# Editing a minibinder against a bacterial HIT domain-containing protein

An exposed strand poses a mixed chemical problem: its backbone needs hydrogen-bond partners, while the greasy and charged side chains around it need compatible neighbours. The site on this bacterial HIT domain-containing protein offered such a strand, flanked by loops and a helical surface.

Target sequence: MTRGHTLVIPKRHVASYFDLHEPEVNAIHKMLSMTKKNLEEQDKTVTGFNVGVNVGKDAGQSIFHVHVHLIPRRKGDMENPQGGVRGVIPSKRTY

Starting binder, 90 residues: MEVFPDVDTGGATPLGIVRTHFRRYVNVEFTFVVDGRRYRITLRRRRLSPLTDEILEPMHRAAVRRVLRVVAEGGPPTVTAEYDDDNPDQ

A model of the two together, with the target as the first chain:
């Protein structure tokens, strides 16, 4: 895992991000926001983030309890970062 | 169901877990609501072994003990403490 890679995990055992209740989504957003701020303050090399979830086996979900990923990004950590989350299917990263 | 349903929270309402991975440490942050206020207890654990549910459960218990103590003592809403696998009750 990249340094500072974060997992935000709700207390309730729910498999799909889309089954979260609104207060749970708000709590996850607040946890992500605080962690982002802390990472930026502690590590000045962090210059970007990806946020993502795996929903369903075919999207790579291996643990059927919501895990929201916060992935800190740094200059030069990937040769061709353009496209961002589209790169989960490497051949579809570019237009 | 809830993650670690057997953990006695003593009146603290857990909201979730945040795990942040570094080279030599993992920070496991537990967020609670107690009497309508948010508290964050971060336990810093050395990365000597994978962070499994068997390790997380006693960490959760330690975080509950800390949040209840912080509330009782009027302490700050955000606390970071070192976590020792061999002394989980500290």
């Amino acid at each position: 895992m990249t340094r500072g890679h974060t997992l935000v995990i709700p207390k309730r055992h729910v498999a799909s991000y889309f089954d979260l209740h609104e207060p749970e989504v708000n709590a996850i957003h607040k946890m992500l926001s605080m962690t982002k701020k802390n990472l930026e303050e502690q590590d000045k090399t962090v210059t970007g983030f990806n946020v993502g979830v795996n929903v369903g086996k075919d999207a790579g979900q291996s643990i059927f309890h919501v895990h929201v990923h916060l992935i800190p990004r740094r200059k030069g950590d990937m040769e061709n970062p353009q496209g961002g989350v589209r790169g989960v299917i490497p051949s579809k990263r570019t237009y | 169901m809830e993650v670690f349903p057997d953990v006695d929270t003593g009146g603290a309402t857990p909201l979730g877990i945040v795990r942040t991975h570094f080279r030599r440490y993992v920070n496991v942050e537990f967020t609670f609501v107690v009497d309508g206020r948010r508290y964050r207890i971060t336990l810093r654990r050395r990365r000597l072994s994978p962070l499994t549910d068997e390790i997380l459960e006693p960490m959760h218990r330690a975080a509950v003990r800390r949040v209840l103590r912080v509330v009782a003592e009027g302490g700050p809403p955000t606390v970071t403490a070192e976590y020792d696998d061999d002394n989980p009750d500290q």

All structures and binding effects described here, however plausible, were computed rather than measured. In the starting model, the binder's first strand ran along the target from Gly4 to Lys11.

## 1. R38D

The first variant carried R38D and was predicted to bind more tightly than the starting design. Arg38, on the binder's third strand, had placed a positive charge near Lys30 on the target's helix. Aspartate formed a salt bridge with that lysine, probably turning repulsion into attraction. The edit was carried forward.

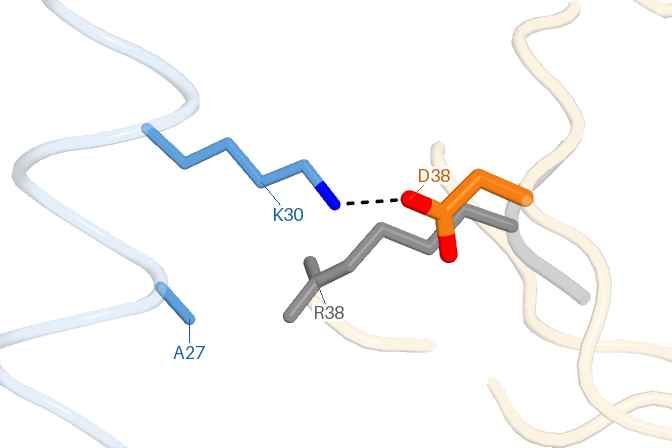
R38D beside target Ala27 and Lys30, with the old side chain gray, the new one orange and target residues blue. Only one of the repeated predictions is pictured each time, with dashes for its possible hydrogen bonds; the text goes by what most predictions agree on, which may be fewer bonds.

## 2. R19I

With R19I made, the binder was expected to bind better than the running best. This first-strand position kept its backbone hydrogen bond to target Leu7 but lost the arginine's packing against it, so the contacts did not explain the gain. A compact, β-branched side chain may have steadied the strand. Ile19 was kept.

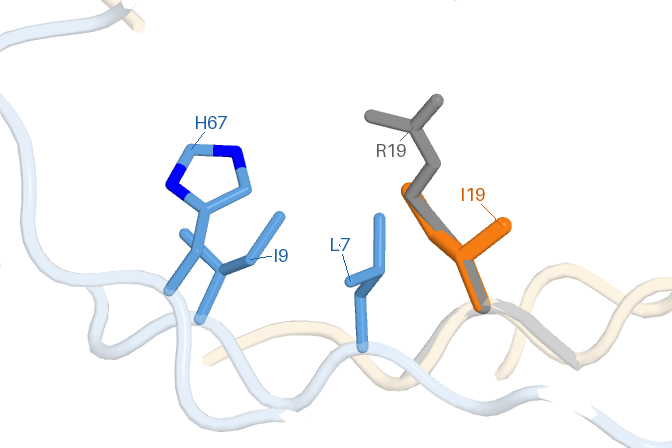
R19I with target Leu7, Ile9 and His67.

## 3. M1R

Carrying M1R, the modelled binder engaged the target about as before. In the running best, the binder's Met1 only grazed target His13 from the N-terminal loop, and arginine found no lasting partner. There was apparently little to lose, and methionine stayed.

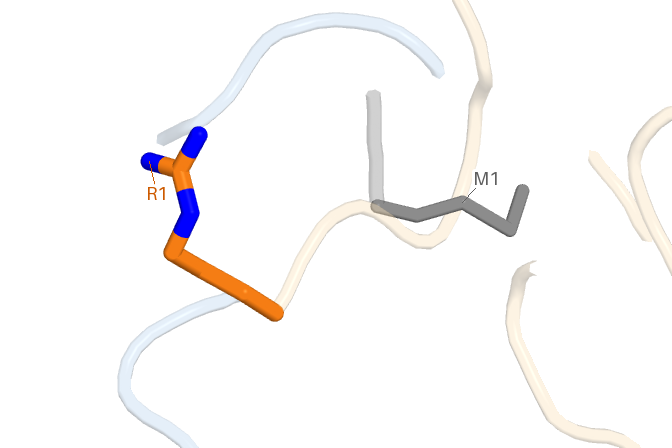
M1R, with the old binder laid onto the new pose.

## 4. F22H

Introduced into the running best, F22H produced a predicted loss in binding. Phe22, in the loop after the binder's first strand, had rested against target Gly4 and Leu39, whereas histidine merely brushed target Gln42. The smaller, more polar ring probably covered this nonpolar patch less well. Phe22 was retained.

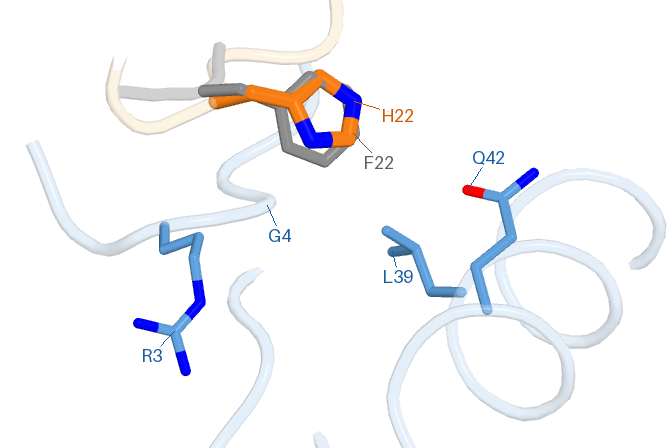
F22H with target Arg3, Gly4, Leu39 and Gln42.

## 5. V3L and L15V

In the calculations, V3L with L15V appeared to boost binding. The binder's loop residue Val3 had no persistent contact in the running best, while leucine made a backbone hydrogen bond with target Lys11 and packed against it and target His65. First-strand position 15 kept its backbone bond to the same lysine. Leucine's longer reach was a plausible cause, but neither edit was tested alone. Both were kept.

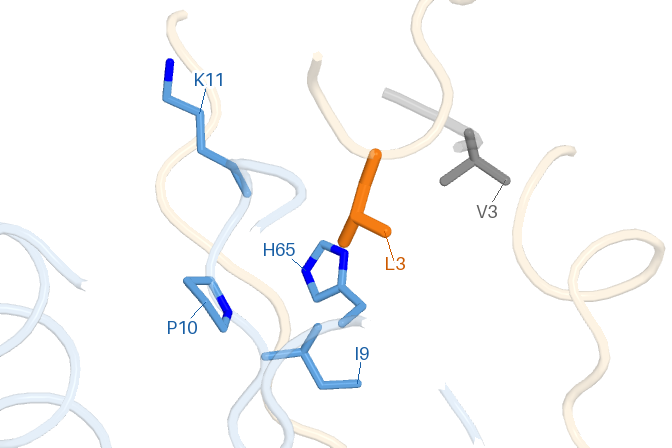
V3L with target Ile9, Pro10, Lys11 and His65, the old binder laid onto the new pose.

## 6. E29T

Against the running best, E29T gave stronger predicted binding. Neither residue at this second-strand position held a contact with the target, although the binder's His21 gained packing against target Leu7. The benefit was presumably indirect, perhaps reflecting threonine's preference for strands. Thr29 was carried forward.

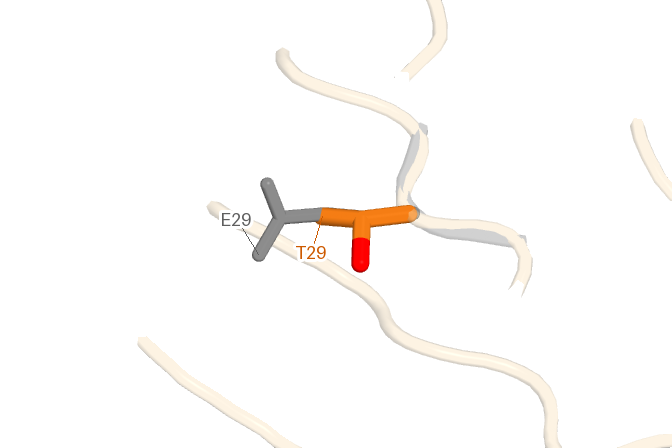
E29T in the binder.

## 7. E2L

The next edit was E2L, and the resulting binder was modelled to be about as tight as the running best. In the binder's N-terminal loop, Glu2 had both packed against target Lys11 and formed a salt bridge with it. Leucine preserved only the packing, suggesting that the charge pair added little net benefit. Glu2 stayed.

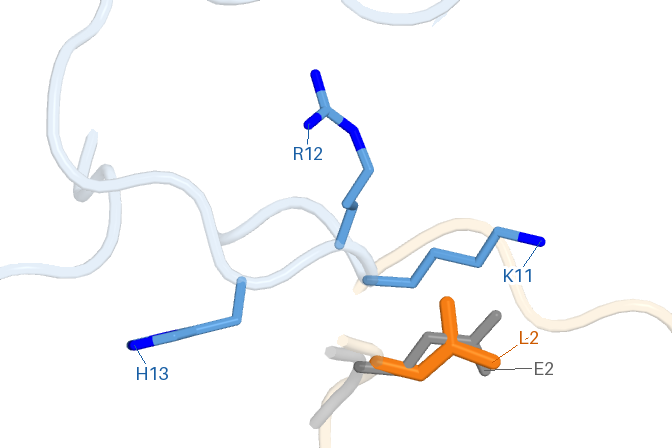
E2L with target Lys11, Arg12 and His13.

## 8. I19Y

Once I19Y was made, the binder was predicted to bind far worse. Tyrosine kept the backbone bond to target Leu7 and added packing against target Leu7 and Ile9, while the binder's His21 lost its contact with Leu7. The bulky ring may have disturbed the fit between the strands. As with arginine here, more packing did not mean a better outcome. Ile19 remained.

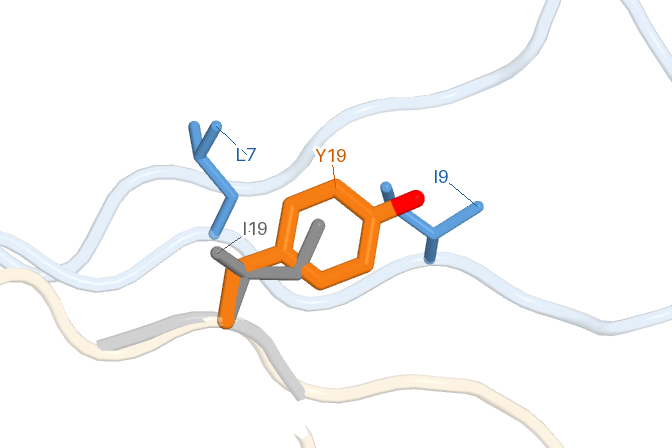
I19Y with target Leu7 and Ile9.

## 9. T31V

With T31V, the binder was computed to bind the target more readily. Thr31, on its second strand, had scarcely reached Met31 on the target's helix, whereas valine packed against it. Replacing a hydroxyl with a methyl preserved the branched shape and probably gave the methionine a more suitable nonpolar neighbour. Val31 joined the running best.

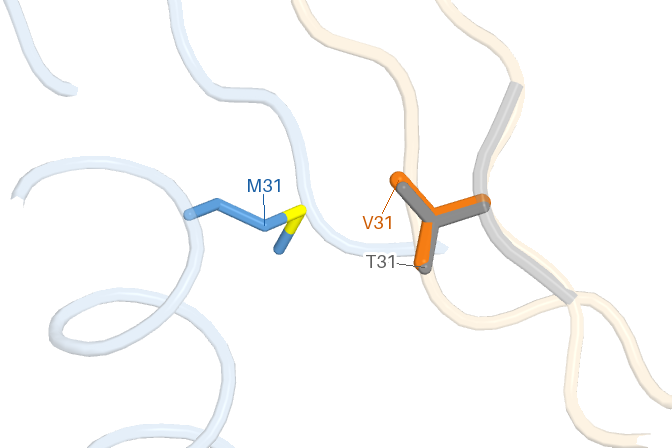
T31V with target Met31.

## 10. F22S and D38A

Introduced together, F22S and D38A produced a loss in modelled binding. Serine gave up the packing of the binder's Phe22 against target Gly4, Leu39 and Gln42, and alanine removed the salt bridge to target Lys30. Both losses plausibly mattered, though their shares could not be separated. Neither edit was kept.

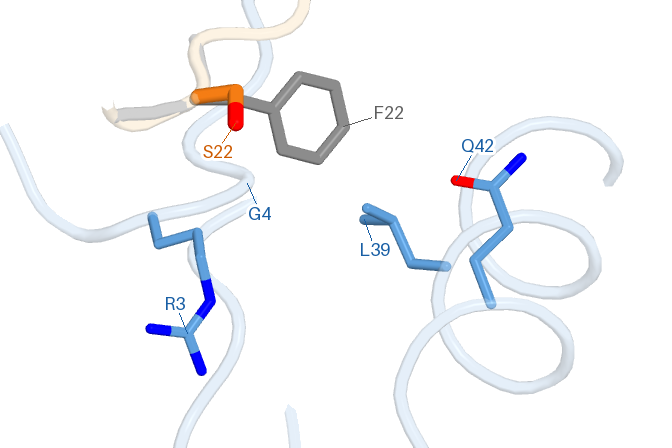
F22S with target Arg3, Gly4, Leu39 and Gln42.

## 11. M1R

Tried on the updated running best, M1R appeared neutral in the predictions. The binder's Met1 now packed against target His13 and shared a backbone hydrogen bond with it. Arginine preserved these contacts and added a hydrogen bond to the histidine, perhaps offset by the cost of shedding water. The edit was set aside.

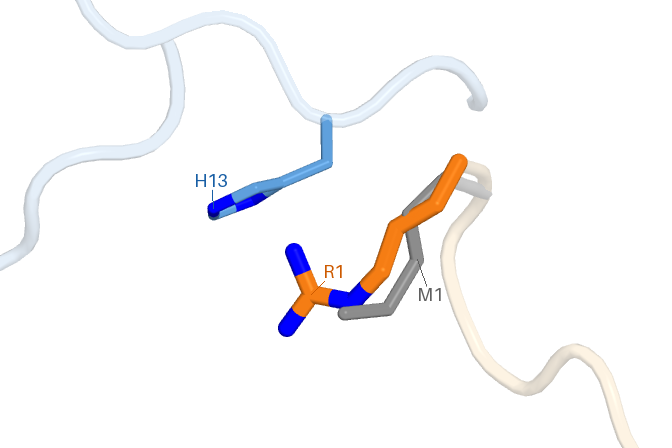
M1R with target His13.

## 12. R23D

Compared with the running best, R23D was roughly equivalent in predicted binding. The binder's loop residue Arg23 had sat near the like charge of target Arg3. Aspartate removed that pairing but made only glancing contact and no salt bridge. Water may have screened these loop charges. Arg23 stayed.

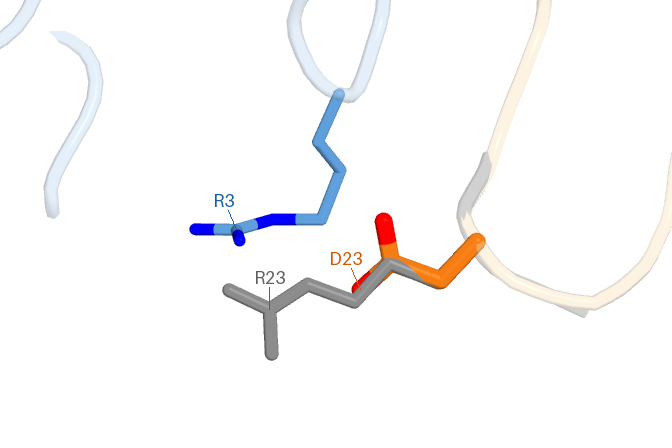
R23D with target Arg3.

## 13. M1Q and H21R

This variant combined M1Q with H21R and was predicted to bind about as tightly as the running best. Glutamine kept the backbone bond to target His13 but lost the packing. At the end of the binder's first strand, Arg21 still lay against target Met1 and paired with the backbone of target Gly4 and His5, though an additional hydrogen bond to His5 disappeared. The surviving backbone pairing may have been sufficient. Neither edit was adopted.

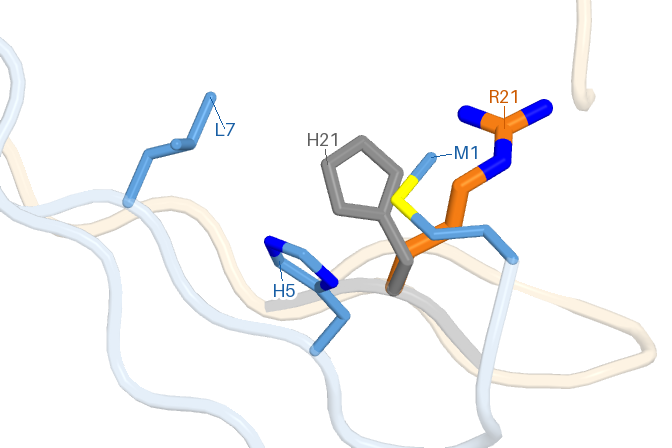
H21R with target Met1, His5 and Leu7.

## 14. M1D, H21R and R40P

When M1D, H21R and R40P were made, the binder was expected to bind better. Its Asp1 preserved the contacts with target His13, Arg21 behaved as in the previous variant, and third-strand Pro40 packed against target Met34 as arginine had. The binder's Leu3 also gained packing against target His13. These small shifts did not clearly explain the improvement, and no single edit could be credited. All three were carried forward.

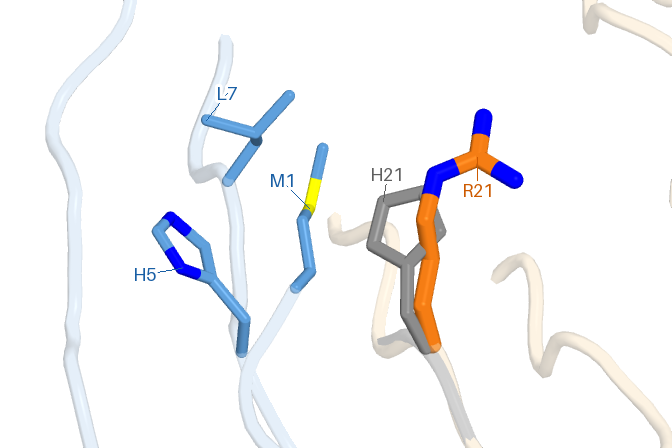
H21R alongside target Met1, His5 and Leu7.

## 15. T20W and R21H

Bearing T20W and R21H, the modelled binder bound far less readily. Its first-strand Thr20 had packed against target Gly4 and hydrogen-bonded to target Thr6. Tryptophan lost that bond and spread across target Gly4, Thr6, Asn38, Leu39 and Gln42. Although the binder's Ile19 gained contact with target Ile9, position 21 lost its backbone pairing and Phe22 left target Gly4 and Leu39.

Because His21 had paired normally in earlier designs, crowding by tryptophan seemed the likelier cause, though it was not tested alone. Both edits were dropped.

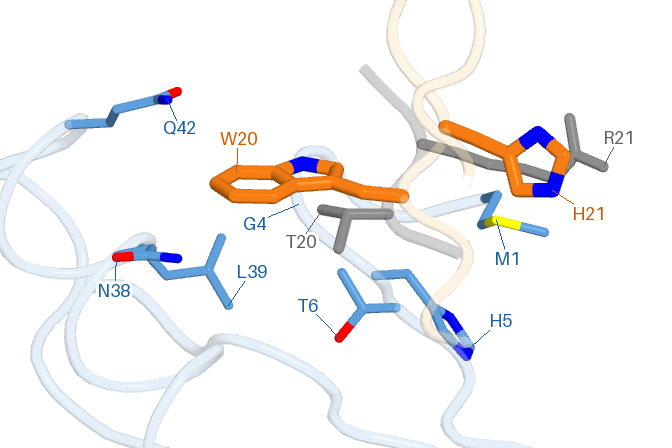
T20W and R21H with target Met1, Gly4, His5, Thr6, Asn38, Leu39 and Gln42.

## 16. P40F

Placed in the running best, P40F produced essentially no change in predicted binding. Phenylalanine kept this third-strand position against target Met34 and also reached target Met31. The position seemed to tolerate quite different shapes without rewarding the extra contact. Pro40 stayed.

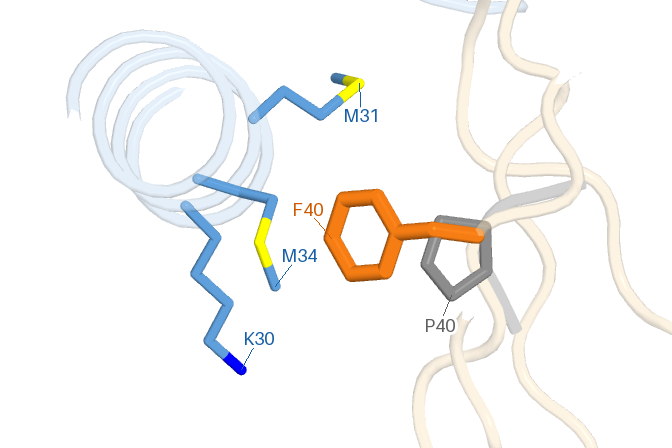
P40F with target Lys30, Met31 and Met34.

## The overall best

Variant 14 was the overall best, with far better predicted binding than the start and a confidently modelled interface. It carried M1D, V3L, L15V, R19I, H21R, E29T, T31V, R38D and R40P.

Final sequence: DELFPDVDTGGATPVGIVITRFRRYVNVTFVFVVDGRDYPITLRRRRLSPLTDEILEPMHRAAVRRVLRVVAEGGPPTVTAEYDDDNPDQ

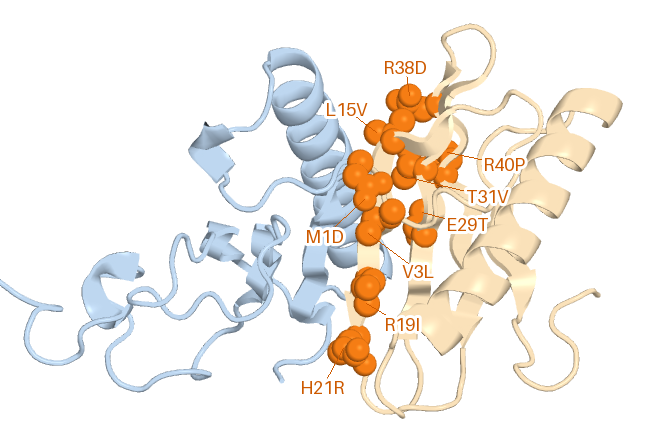
The whole final complex, with the target pale blue, the binder pale orange and side chains that differ from the start as orange spheres.

## What this target wants from a binder

The predictions favored backbone pairing from binder positions 15, 17, 19 and 21, extended by positions 1 and 3 onto target His13 and Lys11. Along the binder's strand, they preferred compact, branched side chains: isoleucine at 19 and probably threonine at 20, which hydrogen-bonded to target Thr6.

Around that strand, they favored a nonpolar aromatic ring at binder position 22 against target Gly4 and Leu39, a small hydrophobic residue at 31 against target Met31, and an acid at 38 facing target Lys30. The binder's Thr29 helped without direct contact, and Leu3 with Val15 helped as a pair. Binder positions 1, 2, 23 and 40 tolerated the alternatives tried.

The models argued against a positive charge facing target Lys30, smaller polar residues at binder position 22, and bulky aromatics at 19 and probably 20, where new packing came with the loss of neighbouring contacts.